Researcher: The target is an Arc family DNA-binding protein from Stenotrophomonas maltophilia. Its site is mostly helical, with a mix of nonpolar and charged side chains, and the starting design is a 77-residue minibinder with two helices joined by a loop.

Target sequence: MNDRHQTKPYPLRMSDELRARLEEEAKGMGRSLNAEILARLEASLTPVVERDFQKDFLGDMIFGSFQDEEDQALGDLDRTSVEGMVAWLRLVDAYREKRKQLESMVDEAWAIYQQEKADKEAAKKRKSTKATKVK

Starting binder: MEKEEEIEYYIKYVIKLFKKRDKLKAELGRLINEFGSEDDVDNDEYREIKRLASEIYEVEYEIVDSVRELERLEEEQ

Co-folded model of the target and the binder:
């Protein structure tokens, strides 16, 4: 017995201005207005994890998430042939342009990390001068 | 040096540079994972990450230059 259901549409009112902005963003991403709205709603519901921010931020800032795409492409290339080496060269040209951005962003990421440490130490100092017992 | 021998030299050199790059990337990945599991990352750890990233970029520049030379040599034939 086969039972296929589509989720009922939910009527959503939005201003003409908001709709126009979302339609522009959807066009830039090559997807429908409905897909654009759903993607943004799903992203807004994703929790932010502060500890993972440190690790992911440092890794992304130094190598960037495009490193995974480069590593996958390199795995498919025969890096022992000139043809494979030339294909690798094309990837690295975009990576070279990104390097200047990464170097600047690494210094900024480090400054953010140091500021978070200072904020955490200040909060810890206030907490230790005022202890409260929870019943 | 014959052109075919020069091409073979550069191919071997680039393969060696790829191996060097792979080792450096593995070490950088290990350090990023190790530091991500720590509560506190100090300045020496930060500088080591930055140093490895720079060394990887230097190896990549040498690979790019060597592959461009390979392209030139093959097009002359």
């Amino acid at each position: 017995m086969n039972d296929r259901h589509q989720t009922k549409p939910y009527p959503l009112r939005m201003s003409d201005e908001l709709r126009a902005r979302l339609e522009e963003e959807a066009k830039g991403m090559g997807r429908s207005l409905n897909a654009e709205i759903l993607a943004r709603l799903e992203a807004s519901l994703t929790p932010v994890v502060e500890r993972d921010f440190q690790k992911d931020f440092l890794g992304d800032m130094i190598f960037g998430s495009f490193q995974d795409e480069e590593d996958q492409a390199l795995g498919d290339l025969d890096r022992t042939s000139v043809e494979g080496m030339v294909a690798w060269l094309r990837l690295v040209d975009a990576y070279r342009e990104k390097r200047k951005q990464l170097e600047s962003m690494v210094d900024e990421a480090w400054a953010i990390y140091q500021q978070e440490k200072a904020d955490k130490e200040a909060a810890k100092k206030r907490k230790s001068t005022k202890a409260t017992k929870v019943k | 040096m014959e052109k075919e021998e020069e091409i073979e030299y550069y191919i071997k050199y680039v393969i060696k540079l790829f191996k060097k790059r792979d080792k450096l990337k593995a070490e950088l990945g290990r350090l990023i994972n190790e530091f991500g599991s720590e509560d506190d990352v100090d300045n020496d750890e930060y500088r080591e990450i930055k140093r490895l990233a720079s060394e990887i970029y230097e190896v990549e520049y040498e690979i790019v230059d060597s592959v461009r030379e390979l392209e030139r040599l093959e097009e002359e034939q």

How should I read the outcomes?

Modeller: Every structure and binding effect here is a prediction, and none is an experimental measurement. Each variant is compared with the baseline, the best design so far. Mutations are always in the binder.

Researcher: What does I56→L do in the second helix?

Modeller: It is predicted to impair binding. Isoleucine has no steady target contact here, and leucine only grazes the target's Q67. Elsewhere, binder R68 gains packing against target L89, while binder I32 loses target G59. These shifts don't clearly explain the drop, and the starting design remains the baseline.

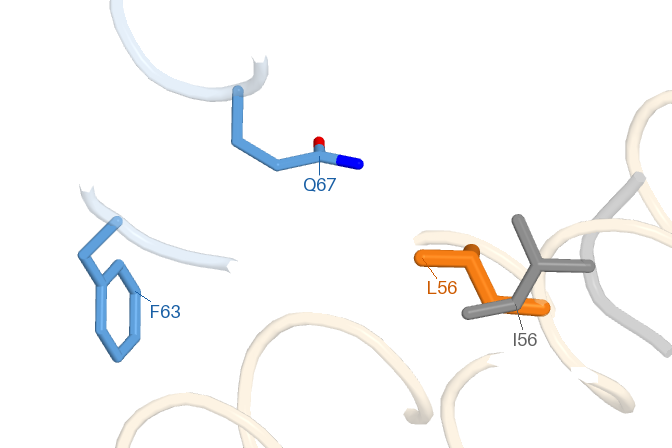
I56→L is shown near target F63 and Q67, with the old side chain gray, the new one orange and target residues blue. The close-ups each come from a single predicted structure, whose polar contacts are dashed; a bond that most other predictions lack is treated as absent in the text.

Researcher: And D42→T, in the loop?

Modeller: Computed binding is about the same, so aspartate stays. Both side chains merely brush the target's W110, which suggests that the negative charge at this position contributes little.

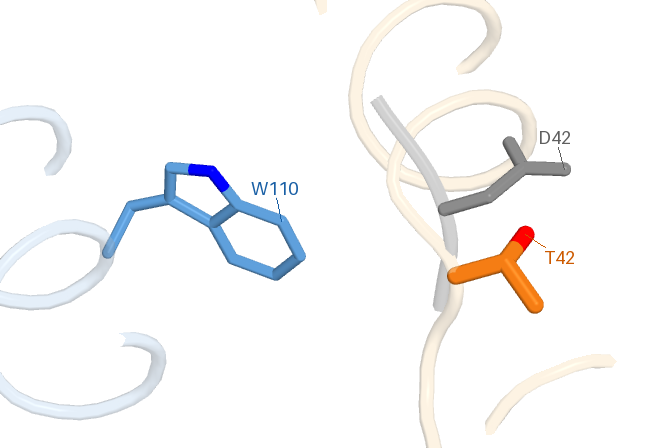
D42→T is shown beside target W110.

Researcher: What about E71→Y, late in the second helix?

Modeller: Computed binding goes down sharply. Glutamate rests against the target's V86, presumably through the nonpolar stem of its side chain. With tyrosine, the binder has no reliable placement. The bulky ring may fit poorly, but there are no contacts to confirm that.

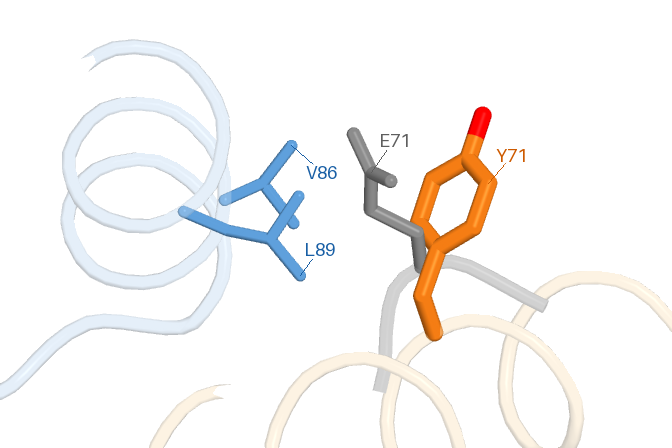
E71→Y is shown with target V86 and L89.

Researcher: F18→Y adds a hydroxyl in the first helix. How does it fare?

Modeller: It is a far poorer predicted binder. Phenylalanine lies against the target's R79 and W88, whereas the variant's binding position is uncertain. Burying a hydroxyl without a hydrogen-bond partner is costly, which is one possible reason.

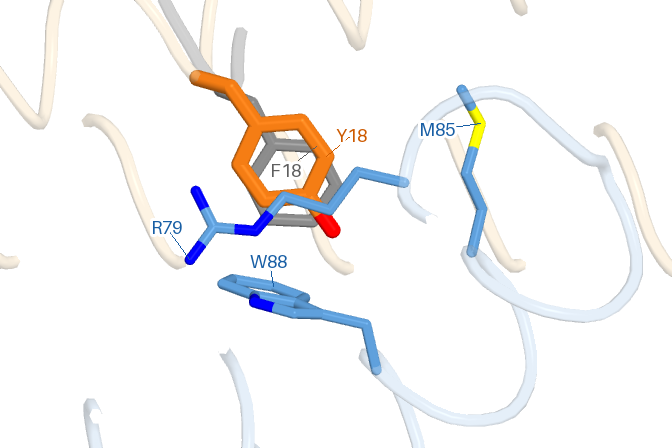
F18→Y is shown among target R79, M85 and W88.

Researcher: What happens with V41→K in the loop, together with Y61→Q and V64→A in the second helix?

Modeller: The combination is predicted to be very harmful. In the baseline, V41 touches target W110 and makes a backbone hydrogen bond to target Y113, while binder Y61 and V64 meet target R96 and L89 respectively. The variant's contacts can't be trusted. Smaller helix side chains might give up packing, but no single mutation can be blamed.

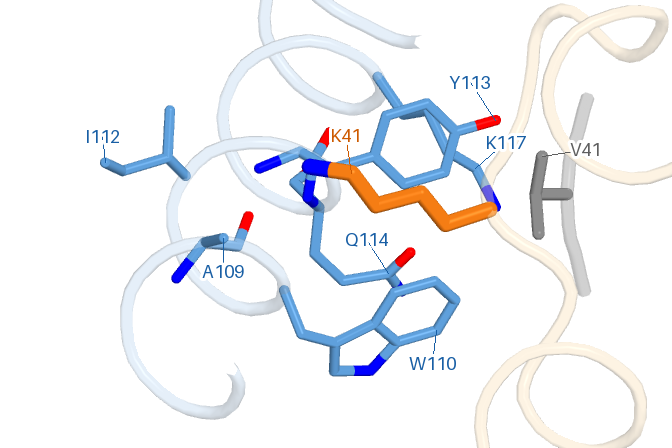
V41→K is shown near target W110, Y113 and K117, with the variant laid onto the earlier design's pose.

Researcher: How about K25→H, in the first helix?

Modeller: Computed binding goes down. Lysine leans on the target's F63 and forms a salt bridge with its D71. Histidine is shorter and mostly uncharged, so it probably can't do both jobs, though the variant's arrangement is too uncertain to tell.

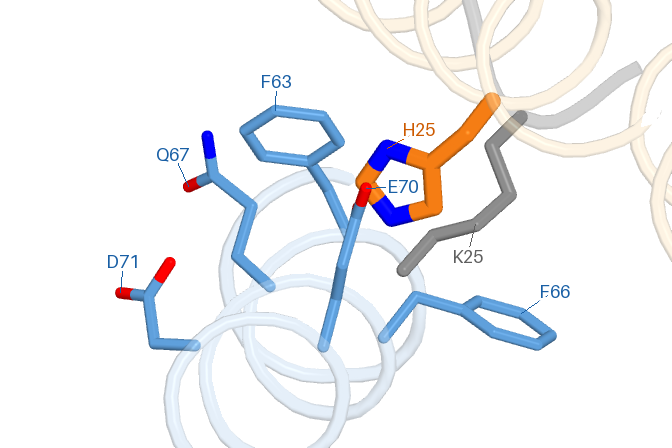
K25→H is shown with target F63, E70 and D71 among its neighbours.

Researcher: And L70→I, in the second helix?

Modeller: It is predicted to be harmless, but brings no gain and isn't kept. Leucine and isoleucine both sit against the target's V82, so this nonpolar contact seems to accept either branching pattern.

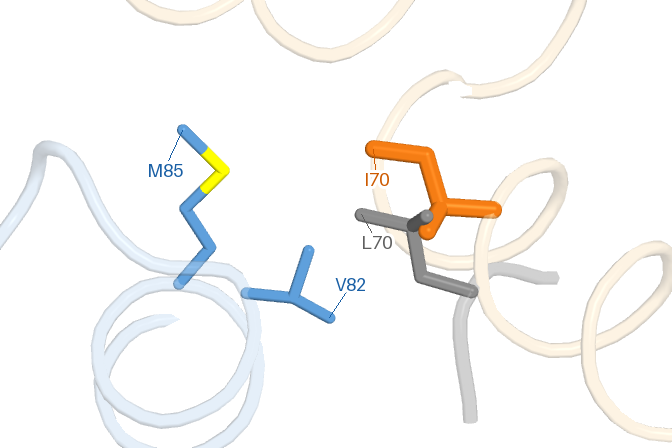
L70→I is shown beside target V82 and M85.

Researcher: What does I11→M do in the first helix?

Modeller: Predicted binding hardly moves. Methionine keeps isoleucine's contact with the target's V82 and also reaches its S81, while binder I32 loses target G59. Touching one more residue brings no evident net benefit, and the starting design is still the baseline.

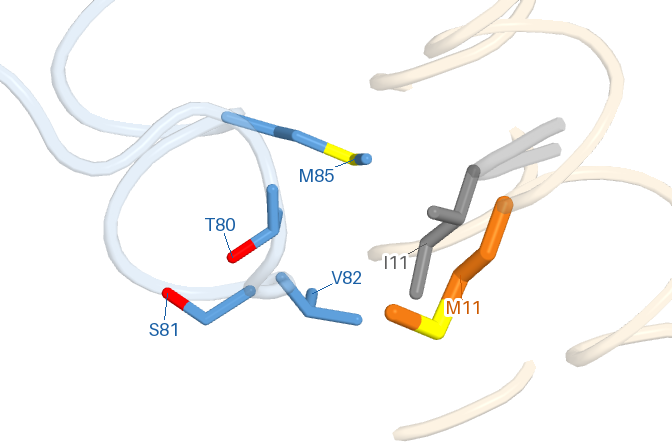
I11→M is shown with target T80, S81, V82 and M85.

Researcher: Suppose the second helix takes Y57→V, E60→M and Y61→W together?

Modeller: That makes a poorer predicted binder. The original residues lie against the target's R99, W88 and R96 respectively, and the variant has no dependable docked position. Losing an acid and two hydroxyls near target arginines may be unfavorable, but the three effects can't be separated.

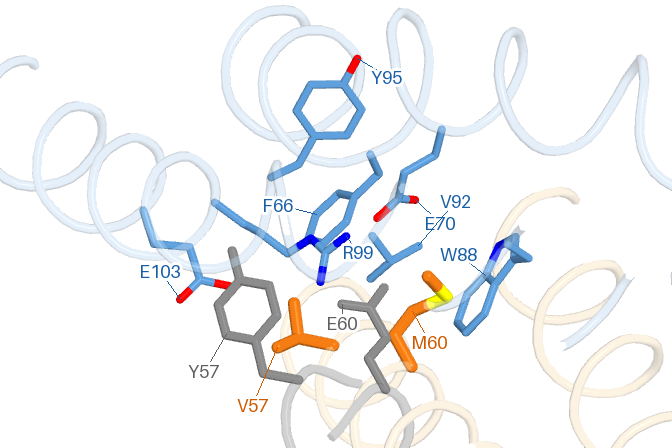
E60→M and Y57→V are shown with target residues including W88, V92 and R99.

Researcher: What about I11→D in the first helix, D39→R in the loop and Y57→D in the second helix?

Modeller: Together they are predicted to impair binding severely. In the baseline, I11 contacts target V82, D39 skims target Y113, and Y57 rests on target R99. Where the variant sits is unclear. Putting a charge against nonpolar V82 could be costly, although this variant doesn't isolate that change.

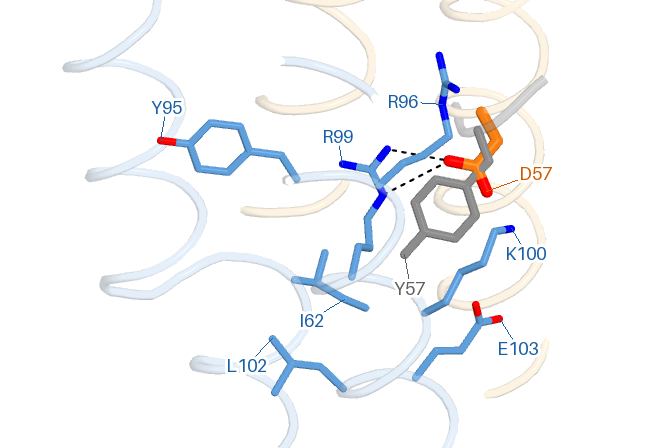
Y57→D, from the triple variant, is shown near target R96, R99 and K100.

Researcher: And Y57→D alone?

Modeller: It is predicted to improve binding and becomes the baseline. Where tyrosine only lay against the target's R99, aspartate forms salt bridges with target R96 and R99, plus a backbone hydrogen bond to R96. Binder E60 also pairs with that R96. Matching these positive charges appears to outweigh the losses, as binder I32 leaves target G59 and F63, and binder R68 loses its salt bridge to target D93. The preceding triple's decline therefore probably involves I11→D, D39→R or both.

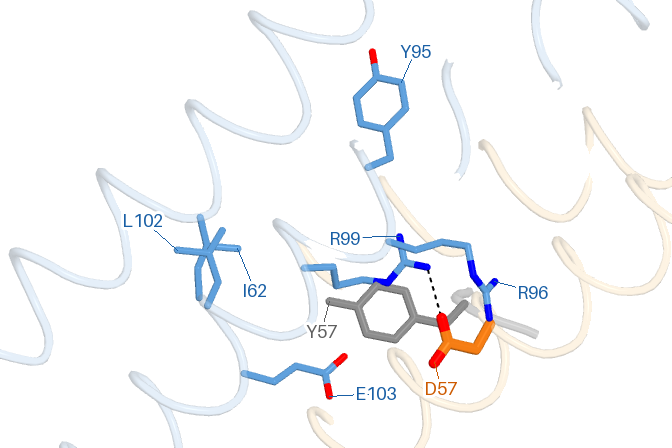
Y57→D is shown with target residues including R96, R99 and E103.

Researcher: From that baseline, what does A53→F do, one helical turn away?

Modeller: Computed binding goes up, and the mutation is carried forward. Alanine touches only the target's E103, whereas phenylalanine spreads across its R99, L102, E103 and V106. The ring plausibly fills space that a methyl group leaves open, covering nonpolar side chains and the stems of charged ones. Binder I32 and F35 also gain packing, against target V106 and A109 respectively.

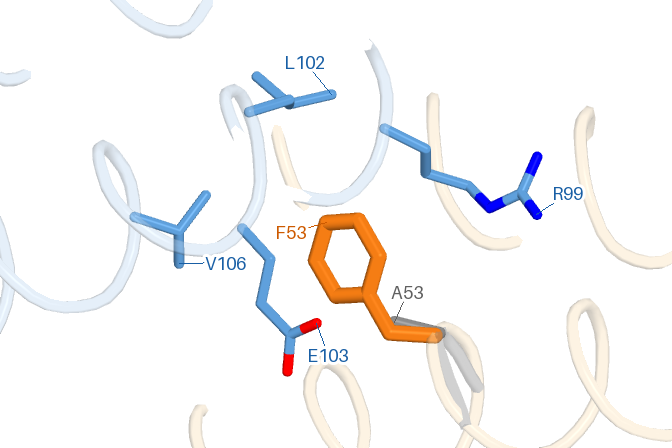
A53→F is shown with target R99, L102, E103 and V106.

Researcher: How does R21→K fare in the first helix?

Modeller: Predicted binding is essentially unchanged, so the baseline keeps arginine. Both residues form a salt bridge with the target's E70 and sit near its positively charged R99. Lysine is no longer close to target R79, but also loses packing on target W88, so reduced repulsion and lost contact may cancel.

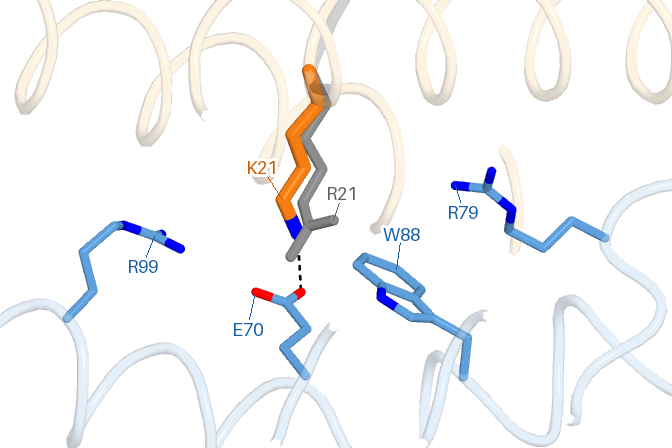
R21→K is shown among target E70, R79, W88 and R99.

Researcher: What about K3→I and R21→H in the first helix, with V41→K in the loop?

Modeller: The set is predicted to be helpful, and all three enter the baseline. Position 3 has no steady target contact before or after. H21 only brushes the target's E70 and R99, giving up arginine's salt bridge and its packing on target W88, but also removing a positive charge near target R79 and R99. K41 keeps valine's packing on target W110 and Y113 and the backbone hydrogen bond to Y113.

Elsewhere, binder V64 gains target W88, while binder D57 loses its salt bridge to target R99. Relief of repulsion may contribute, but no mutation can be credited alone. V41→K also belongs to the earlier triple with Y61→Q and V64→A, so appearing in a poor combination needn't rule a mutation out.

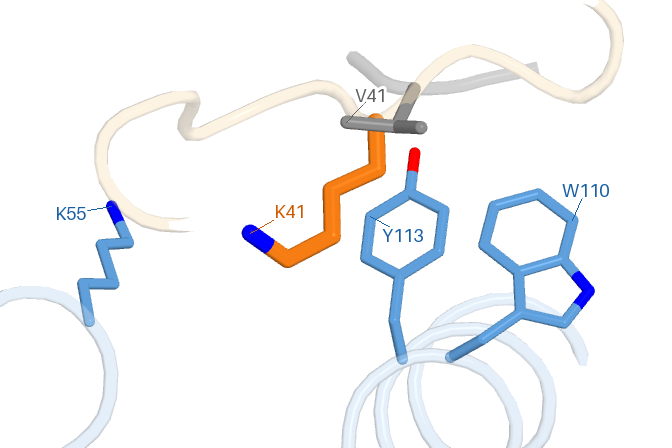
V41→K is shown with target K55, W110 and Y113.

Researcher: And E45→V, early in the second helix?

Modeller: Computed binding stays about level, and the baseline stands. Neither residue makes a lasting contact with the target, which probably explains the indifference.

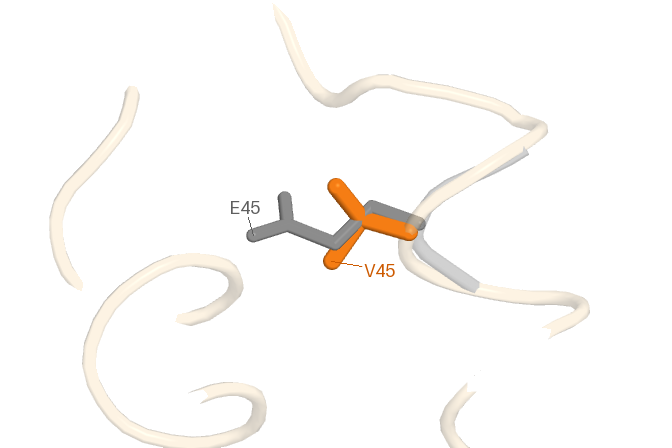
E45→V is shown with no target residue close enough to draw.

Researcher: What does E75→A do, near that helix's far end?

Modeller: It is predicted to be neutral and isn't adopted. Neither glutamate nor alanine engages the target steadily, so there seems to be little to gain or lose.

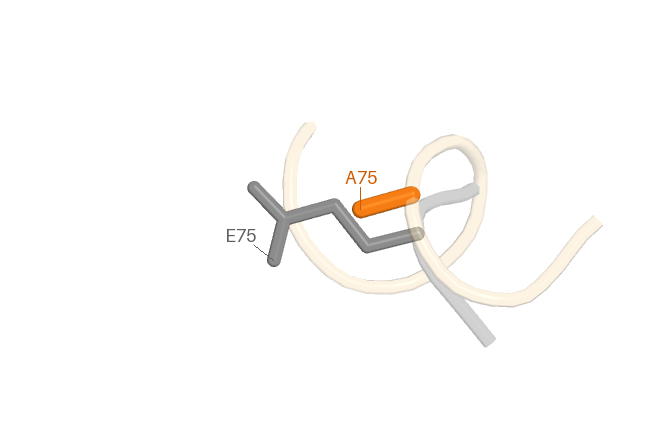
E75→A is shown without any target residue in drawing range.

Researcher: Which design is best overall?

Modeller: The one carrying K3→I, R21→H, V41→K, A53→F and Y57→D. It is a far better predicted binder than the starting design, and its interface is modelled with confidence.

Final binder: MEIEEEIEYYIKYVIKLFKKHDKLKAELGRLINEFGSEDDKDNDEYREIKRLFSEIDEVEYEIVDSVRELERLEEEQ

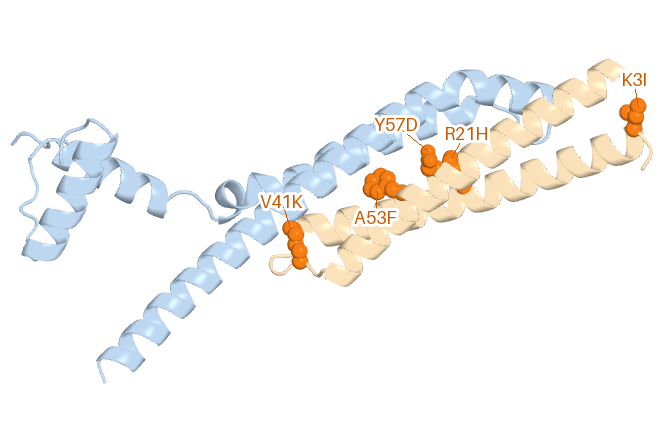
The whole final complex is shown with the target pale blue, the binder pale orange and side chains that differ from the start as orange spheres.

Researcher: So what does this target want from a binder?

Modeller: The predictions favor extended nonpolar packing with well-placed charges. Binder I11, V14, I15, V64 and V67 cover the patch around target V82, M85 and L89, while binder F18 and I63 meet target W88. Further along, binder I32, F35 and Y46 gather around target V106, and loop position 41 holds target W110 and Y113 with either valine or lysine. Binder D22 pairs with target R79, binder K25 with target E70, and binder K50 with target E103 and D107.

The clearest individual gains come from an aspartate at binder position 57, facing target R96 alongside binder E60, and a phenylalanine at 53, reaching target L102. The predictions disfavor tyrosine at binder positions 18 and 71 most strongly among single mutations, followed by histidine at 25 and leucine at 56. More tentatively, since the evidence comes from combinations, they favor keeping position 11 nonpolar, preserving bulk at 61 and 64, and avoiding a positive charge at 21 beside the target's arginines.